User: The site on this DUF2505 domain-containing protein from Actinopolyspora is mostly greasy, with leucines, valines and prolines spread over helices and loops beside a lysine and an arginine. How does an 80-residue minibinder cover that nonpolar surface while accommodating the charges and exposed backbone?

Target: MARRIEHRSTSHRPARHIHAALIDTDYLGARLTELGGDVAELVSHSTSEEGVHFRTRQRIPDRDLPAVLRPVLPGSTVLERSETWRERDSEHFTGEVAGMLRGIPGSVTASLWLSDLEQHPAEHADHTAGQPEAGQSEAGQPAAGRLPAVSEFLLQGEIGVKLPLLADKPEELLERWVRTLIAQECEFTHRWLSGIR

Starting binder: SPPLSPEERQELIFIGAVVHDLAEQGELTDKILDDFAEATAYYMGISKEEMKRRAAEEVRRTGKSPLEVLLEAMLARLRQ

In silico complex, binder last:
């Protein structure tokens, strides 16, 4: 039984800057080094007319396991992942990710959207709503110390584990591992784009 | 019994992780323990009833919880 997963976040960076990082081999190598554990590897990376495609191997976060399981854990939390990104235009990018846990019937698939947010400051009166003036928007800059969100990231996907026991509890655990990974990768991306390692 | 395949090993470890997580969340029920005993028995190549009989004997002998006894049986199988 598939379990749905959704994630939305925003950034003060344009979508094109985030996309350029997500497909960059130096970024991917650094991300795998920090988050991917002892098996981390960029398996392949290619660019074609259809976009950028890469495959990685990494350890999925595994917390709250009993200490008695630790001697046997290597090889049980390895995620093999295939990811593609396509530029629709300079402000809109789409991706697909497919992941499989090695040796068990657990899978994640997701569609990804990375898009600039519309920069339409609140306009005076409905009569002028369709004709924003860019100069006026810039003159109304917010107070110092707060950066506006200019892009958003959306993930929509499904998680499945084909084990006939424990009802949907295997999917619940896998979802928590996936959400932890999403959060960690988002945080790493922010640090990378800010120049922090 | 022959050693578990890499795939069977990973399946059993993941099942143990799920059951442990449920226990940590306070959601461990008799039904879930029964399902875990069934899964452990499957990978050991014995019947569910035999697994439950062995587990009950070990609980009586040691005073350990049923979860702890089943996790230890799982680990013993994984070490083969």
């Amino acid at each position: 039984m598939a379990r749905r997963i959704e994630h939305r976040s925003t950034s003060h960076r344009p979508a094109r800057h985030i996309h350029a990082a997500l497909i960059d081999t130096d970024y991917l190598g650094a991300r795998l080094t920090e988050l991917g554990g002892d098996v981390a590897e960029l398996v392949s990376h290619s660019t074609s007319e259809e976009g950028v495609h890469f495959r990685t191997r990494q350890r999925i976060p595994d917390r709250d396991l009993p200490a008695v399981l630790r001697p046997v854990l290597p090889g049980s939390t390895v995620l093999e992942r295939s990811e593609t990104w396509r530029e629709r235009d300079s402000e809109h990018f789409t991706g697909e990710v497919a992941g499989m846990l090695r040796g068990i019937p657990g899978s994640v698939t997701a569609s990804l959207w990375l898009s600039d947010l519309e920069q339409h400051p609140a306009e005076h009166a409905d009569h002028t709503a369709g004709q924003p003036e860019a100069g006026q928007s810039e003159a109304g800059q917010p107070a110092a110390g707060r950066l506006p969100a200019v892009s958003e990231f959306l993930l929509q996907g499904e998680i499945g584990v084909k084990l006939p026991l424990l009802a949907d509890k295997p999917e619940e655990l896998l979802e928590r591992w996936v959400r932890t990974l999403i959060a960690q990768e988002c945080e790493f991306t922010h640090r990378w784009l800010s120049g922090i390692r | 019994s022959p050693p578990l395949s890499p795939e069977e090993r990973q399946e059993l470890i993941f099942i143990g992780a799920v059951v442990h997580d449920l226990a940590e969340q306070g959601e461990l029920t008799d039904k879930i323990l029964d399902d875990f005993a069934e899964a452990t028995a499957y990978y050991m190549g014995i019947s569910k009833e035999e697994m439950k009989r062995r587990a009950a004997e070990e609980v009586r002998r040691t005073g350990k919880s049923p979860l702890e006894v089943l996790l230890e049986a799982m680990l013993a199988r994984l070490r083969q």

Model: We can compare each mutant with the incumbent, the best design so far. All structures and outcomes here come from computational prediction, not from measurement.

User: What does L78R do? The binder's Leu78, in helix 4, only grazes the target's Val72.

Model: Predicted binding is weaker, so the starting design stays. Arg78 finds no steady partner, although the binder's Leu71 gains contact with the target's Val68. A charge may be unwelcome beside this nonpolar patch.

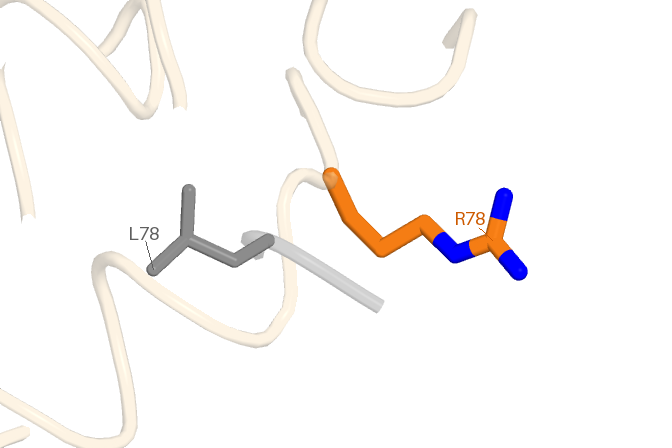
L78R, with the old binder overlaid on the new pose, shows the old side chain in gray and the new in orange, while target residues, blue in other close-ups, are too distant to appear. Only one of the repeated predictions is pictured each time, with dashes for its possible hydrogen bonds; the text goes by what most predictions agree on, which may be fewer bonds.

User: And V18W/L75M? Val18 in helix 1 sits against the target's Leu166, Lys169, Pro170 and Leu173, and Leu75 in helix 4 against its Val68, Leu69 and Val72.

Model: This mutant comes out far behind in the prediction, with no reliable placement on the target. Tryptophan plausibly overfills the valine's space, but the two effects cannot be separated.

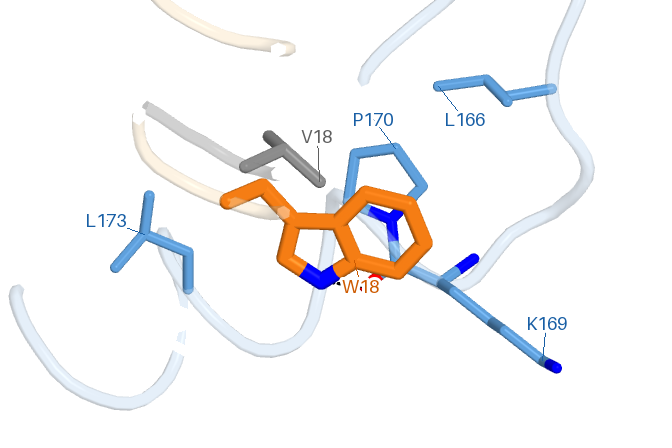
V18W is shown with the target's Leu166, Lys169, Pro170 and Leu173.

User: What about E11I, in helix 1? Glu11 lies against the target's Pro105 and Leu163.

Model: Predicted binding is essentially unchanged, and Glu11 stays. Isoleucine meets the target's Ile104 and Pro105 but leaves Leu163, perhaps an even trade.

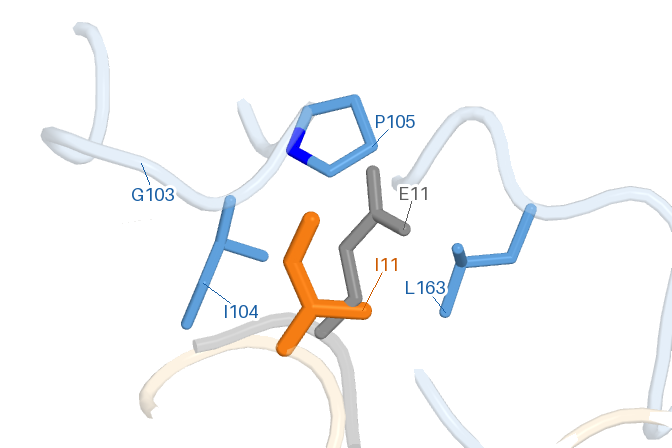
E11I appears beside the target's Gly103, Ile104, Pro105 and Leu163.

User: M74R replaces a helix 4 methionine that rests on the target's Leu69. What happens?

Model: The modelled interaction gets weaker. Arg74 makes no lasting contact, which suggests that the methionine's nonpolar packing is useful.

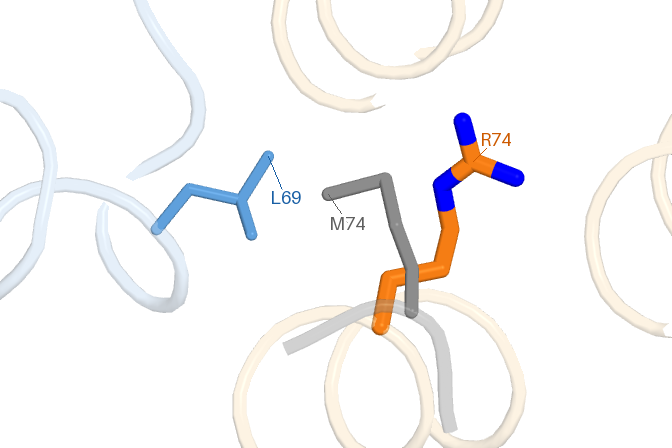
M74R is shown with the target's Leu69.

User: How does I15Y fare? Ile15, in helix 1, just brushes the target's Leu163 and Leu166.

Model: Predicted binding is much stronger, and this mutant becomes the incumbent. Tyr15 lies against the target's Leu163, Leu165 and Leu166 and hydrogen-bonds to the Leu165 backbone. Tyrosine probably suits this loop by offering both a ring for the leucines and a hydroxyl for the backbone.

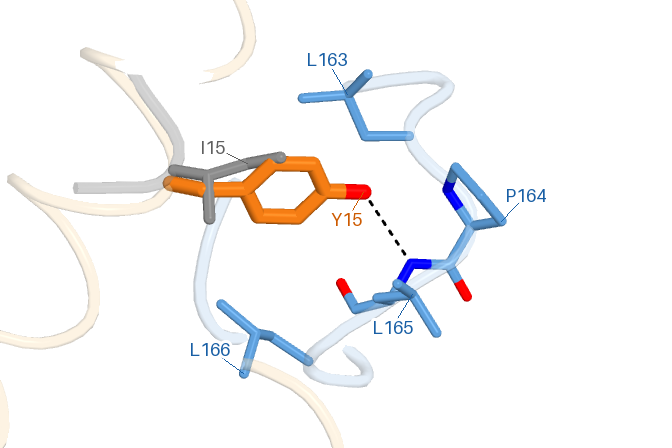
I15Y is drawn with the target's Leu163, Pro164, Leu165 and Leu166.

User: And R79M, where Arg79 in helix 4 hardly reaches the target's Pro71?

Model: The prediction is about level, so Arg79 remains. Methionine merely skims the target's Val72, so the position seems peripheral.

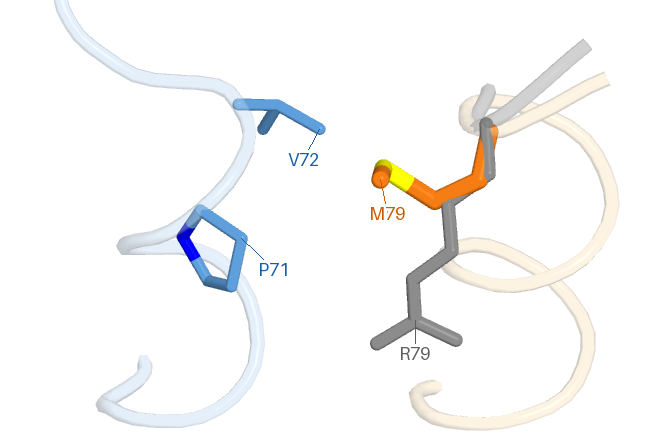
R79M appears with the target's Pro71 and Val72.

User: What does Y15V do, given the tyrosine's packing and hydrogen bond on the target's leucine loop?

Model: It falls far behind in the prediction. Val15 reaches only the target's Leu166, and the binder's Asp35 and Glu38 lose their packing on that loop. Valine, like isoleucine, is probably too short, and neither has a hydroxyl.

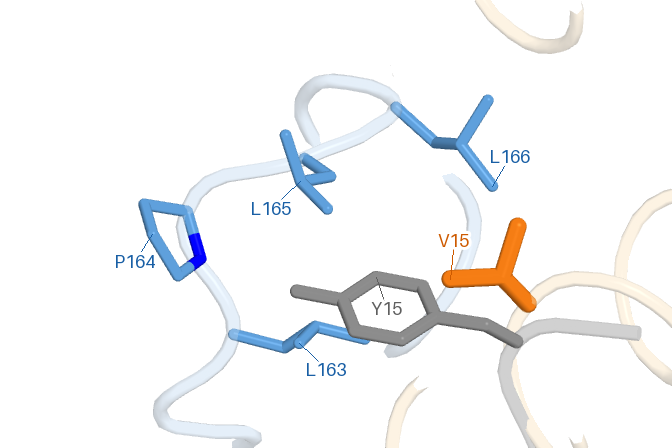
Y15V is shown against the target's loop from Leu163 to Leu166.

User: Consider G16I/D35F. Gly16 in helix 1 grazes the target's Leu69, while Asp35 in helix 2 touches the target's Leu166 and hydrogen-bonds to its backbone.

Model: The modelled interaction gets much weaker. Ile16 and Phe35 contact those same leucines, but the hydrogen bond disappears, as does packing by the binder's Val19, Glu38 and Met74. Crowding at position 16, the missing bond, or both could be responsible.

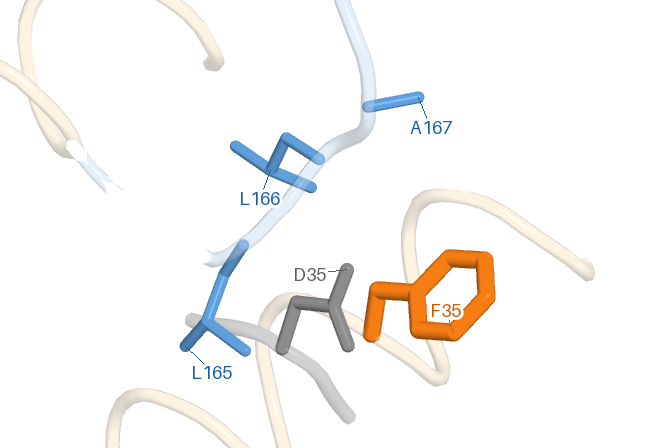
D35F is drawn with the target's Leu165, Leu166 and Ala167.

User: What of F14D/D21Y, both in helix 1? Phe14 nestles among the target's Ile104, Val161, Leu163, Pro170, Leu173 and Trp177. Asp21 touches the target's Leu173 and forms a salt bridge with its Arg176.

Model: Predicted binding is far weaker, and the binder's position becomes uncertain. A carboxylate in that greasy pocket is a likely cause, though removing the salt bridge may contribute.

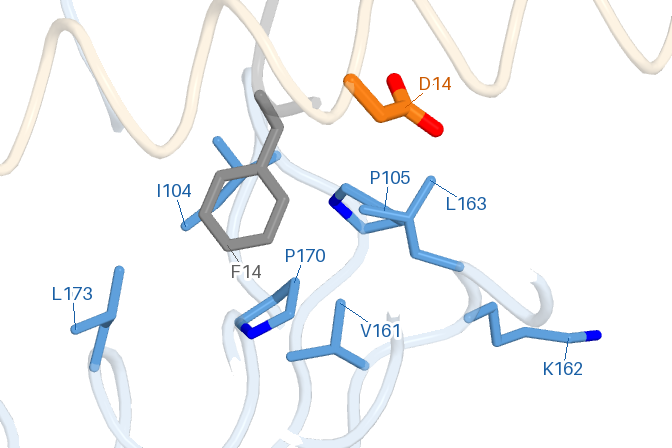
F14D appears among target residues including Ile104, Val161, Leu163, Pro170 and Leu173.

User: And D21A alone, changing the aspartate that meets the target's Leu173 and Arg176?

Model: It comes out behind in the prediction. Alanine scarcely reaches either residue, consistent with the salt bridge and packing being worth keeping.

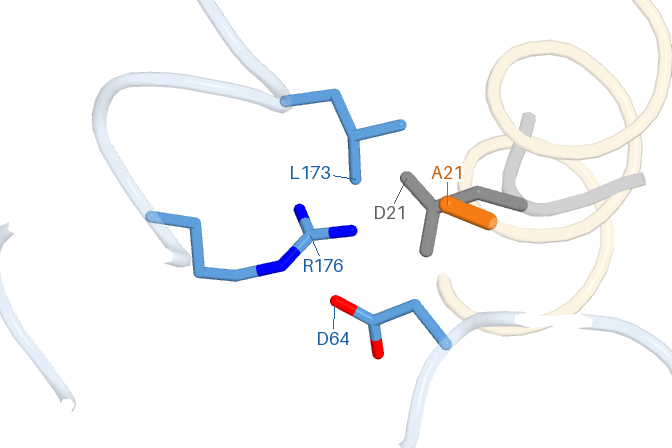
D21A is shown with the target's Asp64, Leu173 and Arg176.

User: How about H20L/Q25Y in helix 1? His20 rests on the target's Pro66, and Gln25 brushes its Arg176.

Model: The modelled interaction holds steady, and neither substitution is kept. Leu20 contacts the target's Pro66 and Leu69, and Tyr25 its Arg176, but the binder's Met74 leaves Leu69. Gains and losses may cancel.

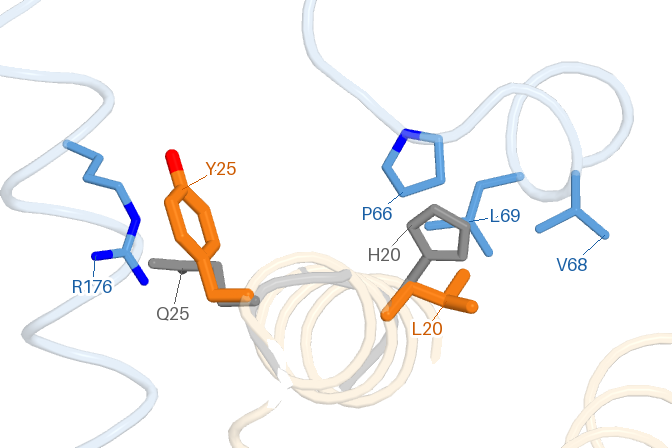
H20L/Q25Y is drawn with the target's Pro66, Val68, Leu69 and Arg176.

User: Y15V/V18E changes the tyrosine on the target's leucine loop and the valine against its Leu166, Lys169, Pro170 and Leu173. What follows?

Model: Predicted binding is much weaker, with no dependable pose. Y15V alone also does badly but retains a pose, so Glu18 probably adds harm by placing a charge among mostly nonpolar neighbours.

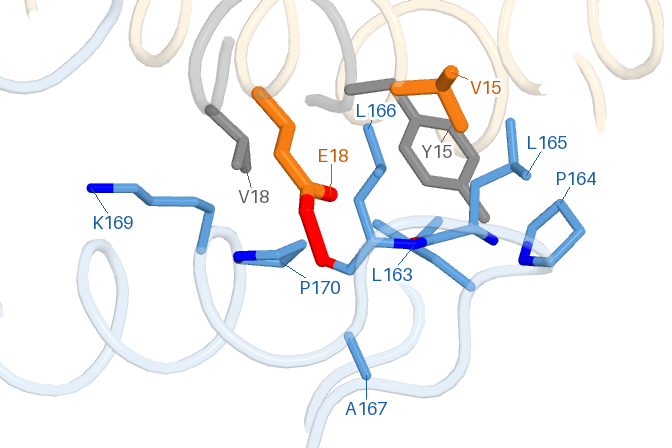
Y15V/V18E appears with target residues including Leu163, Leu165, Leu166, Lys169 and Pro170.

User: What about H20A, at the histidine touching the target's Pro66?

Model: The prediction hardly moves, so His20 stays. Alanine still touches that proline. The binder's Ala17 and Gln25 gain contact with the target's Leu65 and Arg176 respectively, while Met74 loses its partner. Position 20 appears tolerant.

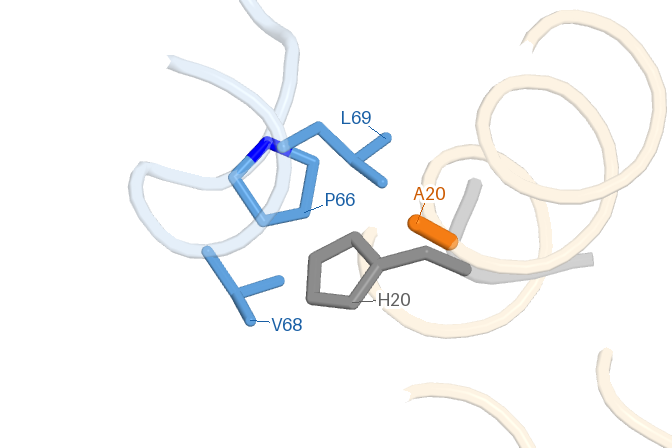
H20A is shown with the target's Pro66, Val68 and Leu69.

User: And Q10G? In the incumbent, Gln10 of helix 1 lies against the target's Gly103.

Model: The modelled interaction gets stronger, so Q10G joins I15Y in the incumbent. Gly10 only skims the target's Ser76, Gly103 and Ile104, while the binder's Asp35 gains contact with the target's Leu165. Removing bulk might let the helix settle, but the contacts do not clearly explain the gain.

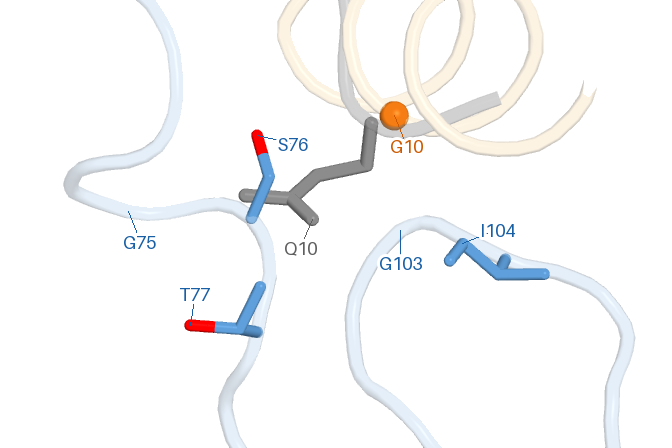
Q10G is drawn with target residues including Ser76, Gly103 and Ile104.

User: What does A17L/Q25E do? In helix 1, Ala17 lightly touches the target's Pro66, Leu69 and Leu173, and Gln25 its Arg176.

Model: This mutant comes out ahead in the prediction, and both substitutions carry forward. Leu17 fits against the target's Pro66, Leu69, Leu73 and Trp177, whereas Glu25 has no steady partner. Filling a nonpolar hollow is the likelier explanation, though this pair alone cannot establish it.

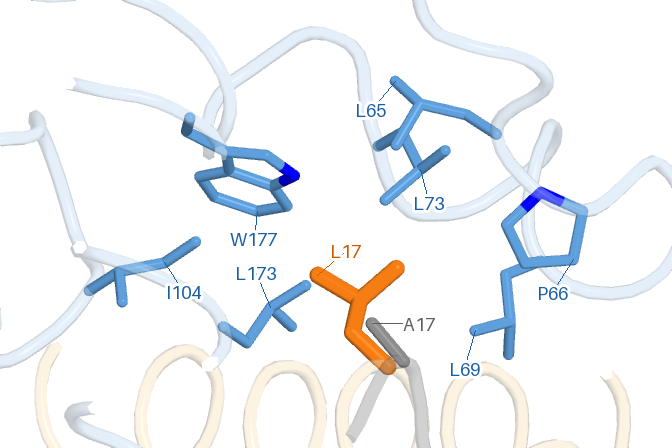
A17L appears among target residues including Pro66, Leu69, Leu73 and Trp177.

User: What if E25Q restores glutamine in place of that unpartnered glutamate?

Model: Predicted binding is about the same, so Glu25 stays. Gln25 again brushes the target's Arg176, and the binder's Leu75 picks up the target's Leu69. This points to Leu17 as the source of the preceding gain.

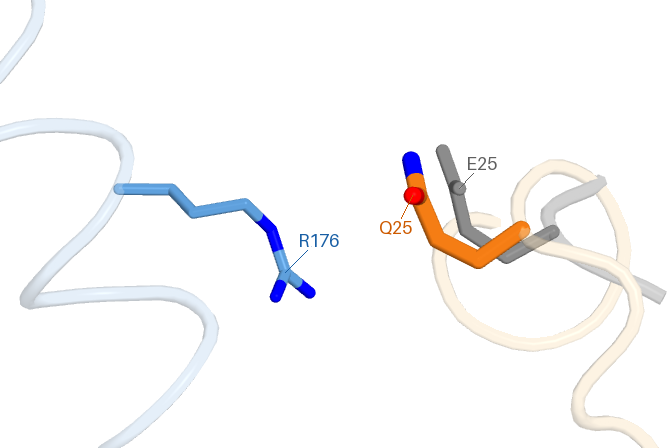
E25Q is shown with the target's Arg176.

User: And I32L/R61E? Ile32 in helix 2 grazes the target's Leu166, while Arg61 in helix 3 has no lasting target contact.

Model: It draws level in the prediction, leaving the incumbent in place. Leu32 meets the target's Leu166 and Lys169, and Glu61 remains unengaged. The binder's Glu27 loses its salt bridge to that lysine, possibly offsetting the new packing.

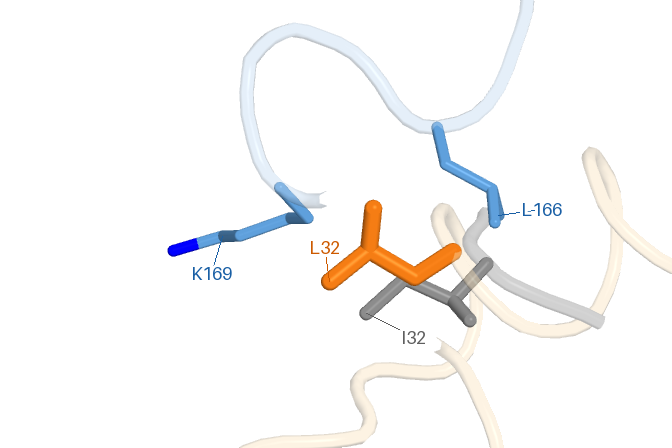
I32L is drawn with the target's Leu166 and Lys169.

User: Which design is best overall, and what does this target want?

Model: The best is Q10G/I15Y/A17L/Q25E, with a confidently modelled interface and much stronger predicted binding than the start.

Its sequence: SPPLSPEERGELIFYGLVVHDLAEEGELTDKILDDFAEATAYYMGISKEEMKRRAAEEVRRTGKSPLEVLLEAMLARLRQ

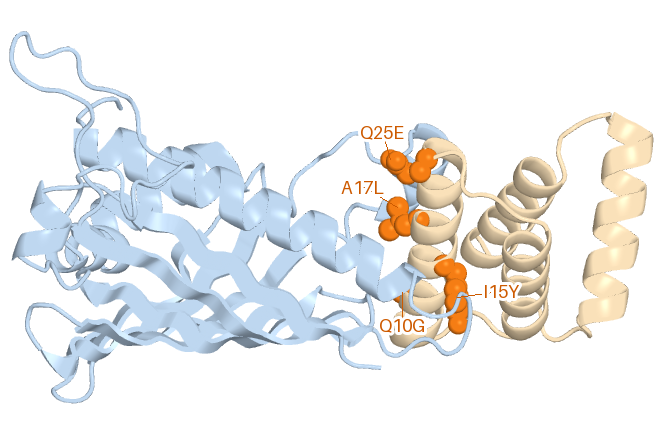
The whole complex shows the target in pale blue and the binder in pale orange, with side chains that differ from the start as orange spheres.

The predictions favor a nonpolar face on binder helix 1: Phe14 in the greasy pocket, leucine at 17 reaching the target's Leu73 and Trp177, and a compact valine at 18. Tyrosine at 15 both covers the target's leucine loop and bonds to its backbone, while glycine is preferred to glutamine at 10.

Around that core, the binder's Asp21 and Glu27 pair with the target's Arg176 and Lys169, and Asp35 bonds to the target's Leu166 backbone. Met74, Leu75 and Leu78 of helix 4 cover the target's Val68, Leu69 and Val72. Binder positions 11, 20, 25, 32, 61 and 79 tolerate the substitutions tried.

The predictions disfavor short branched side chains at 15, alanine at 21, and arginine at 74 or 78. Less certainly, since the evidence comes from paired substitutions, they argue against acidic residues at 14 or 18 and added bulk at 16, 18 or 35.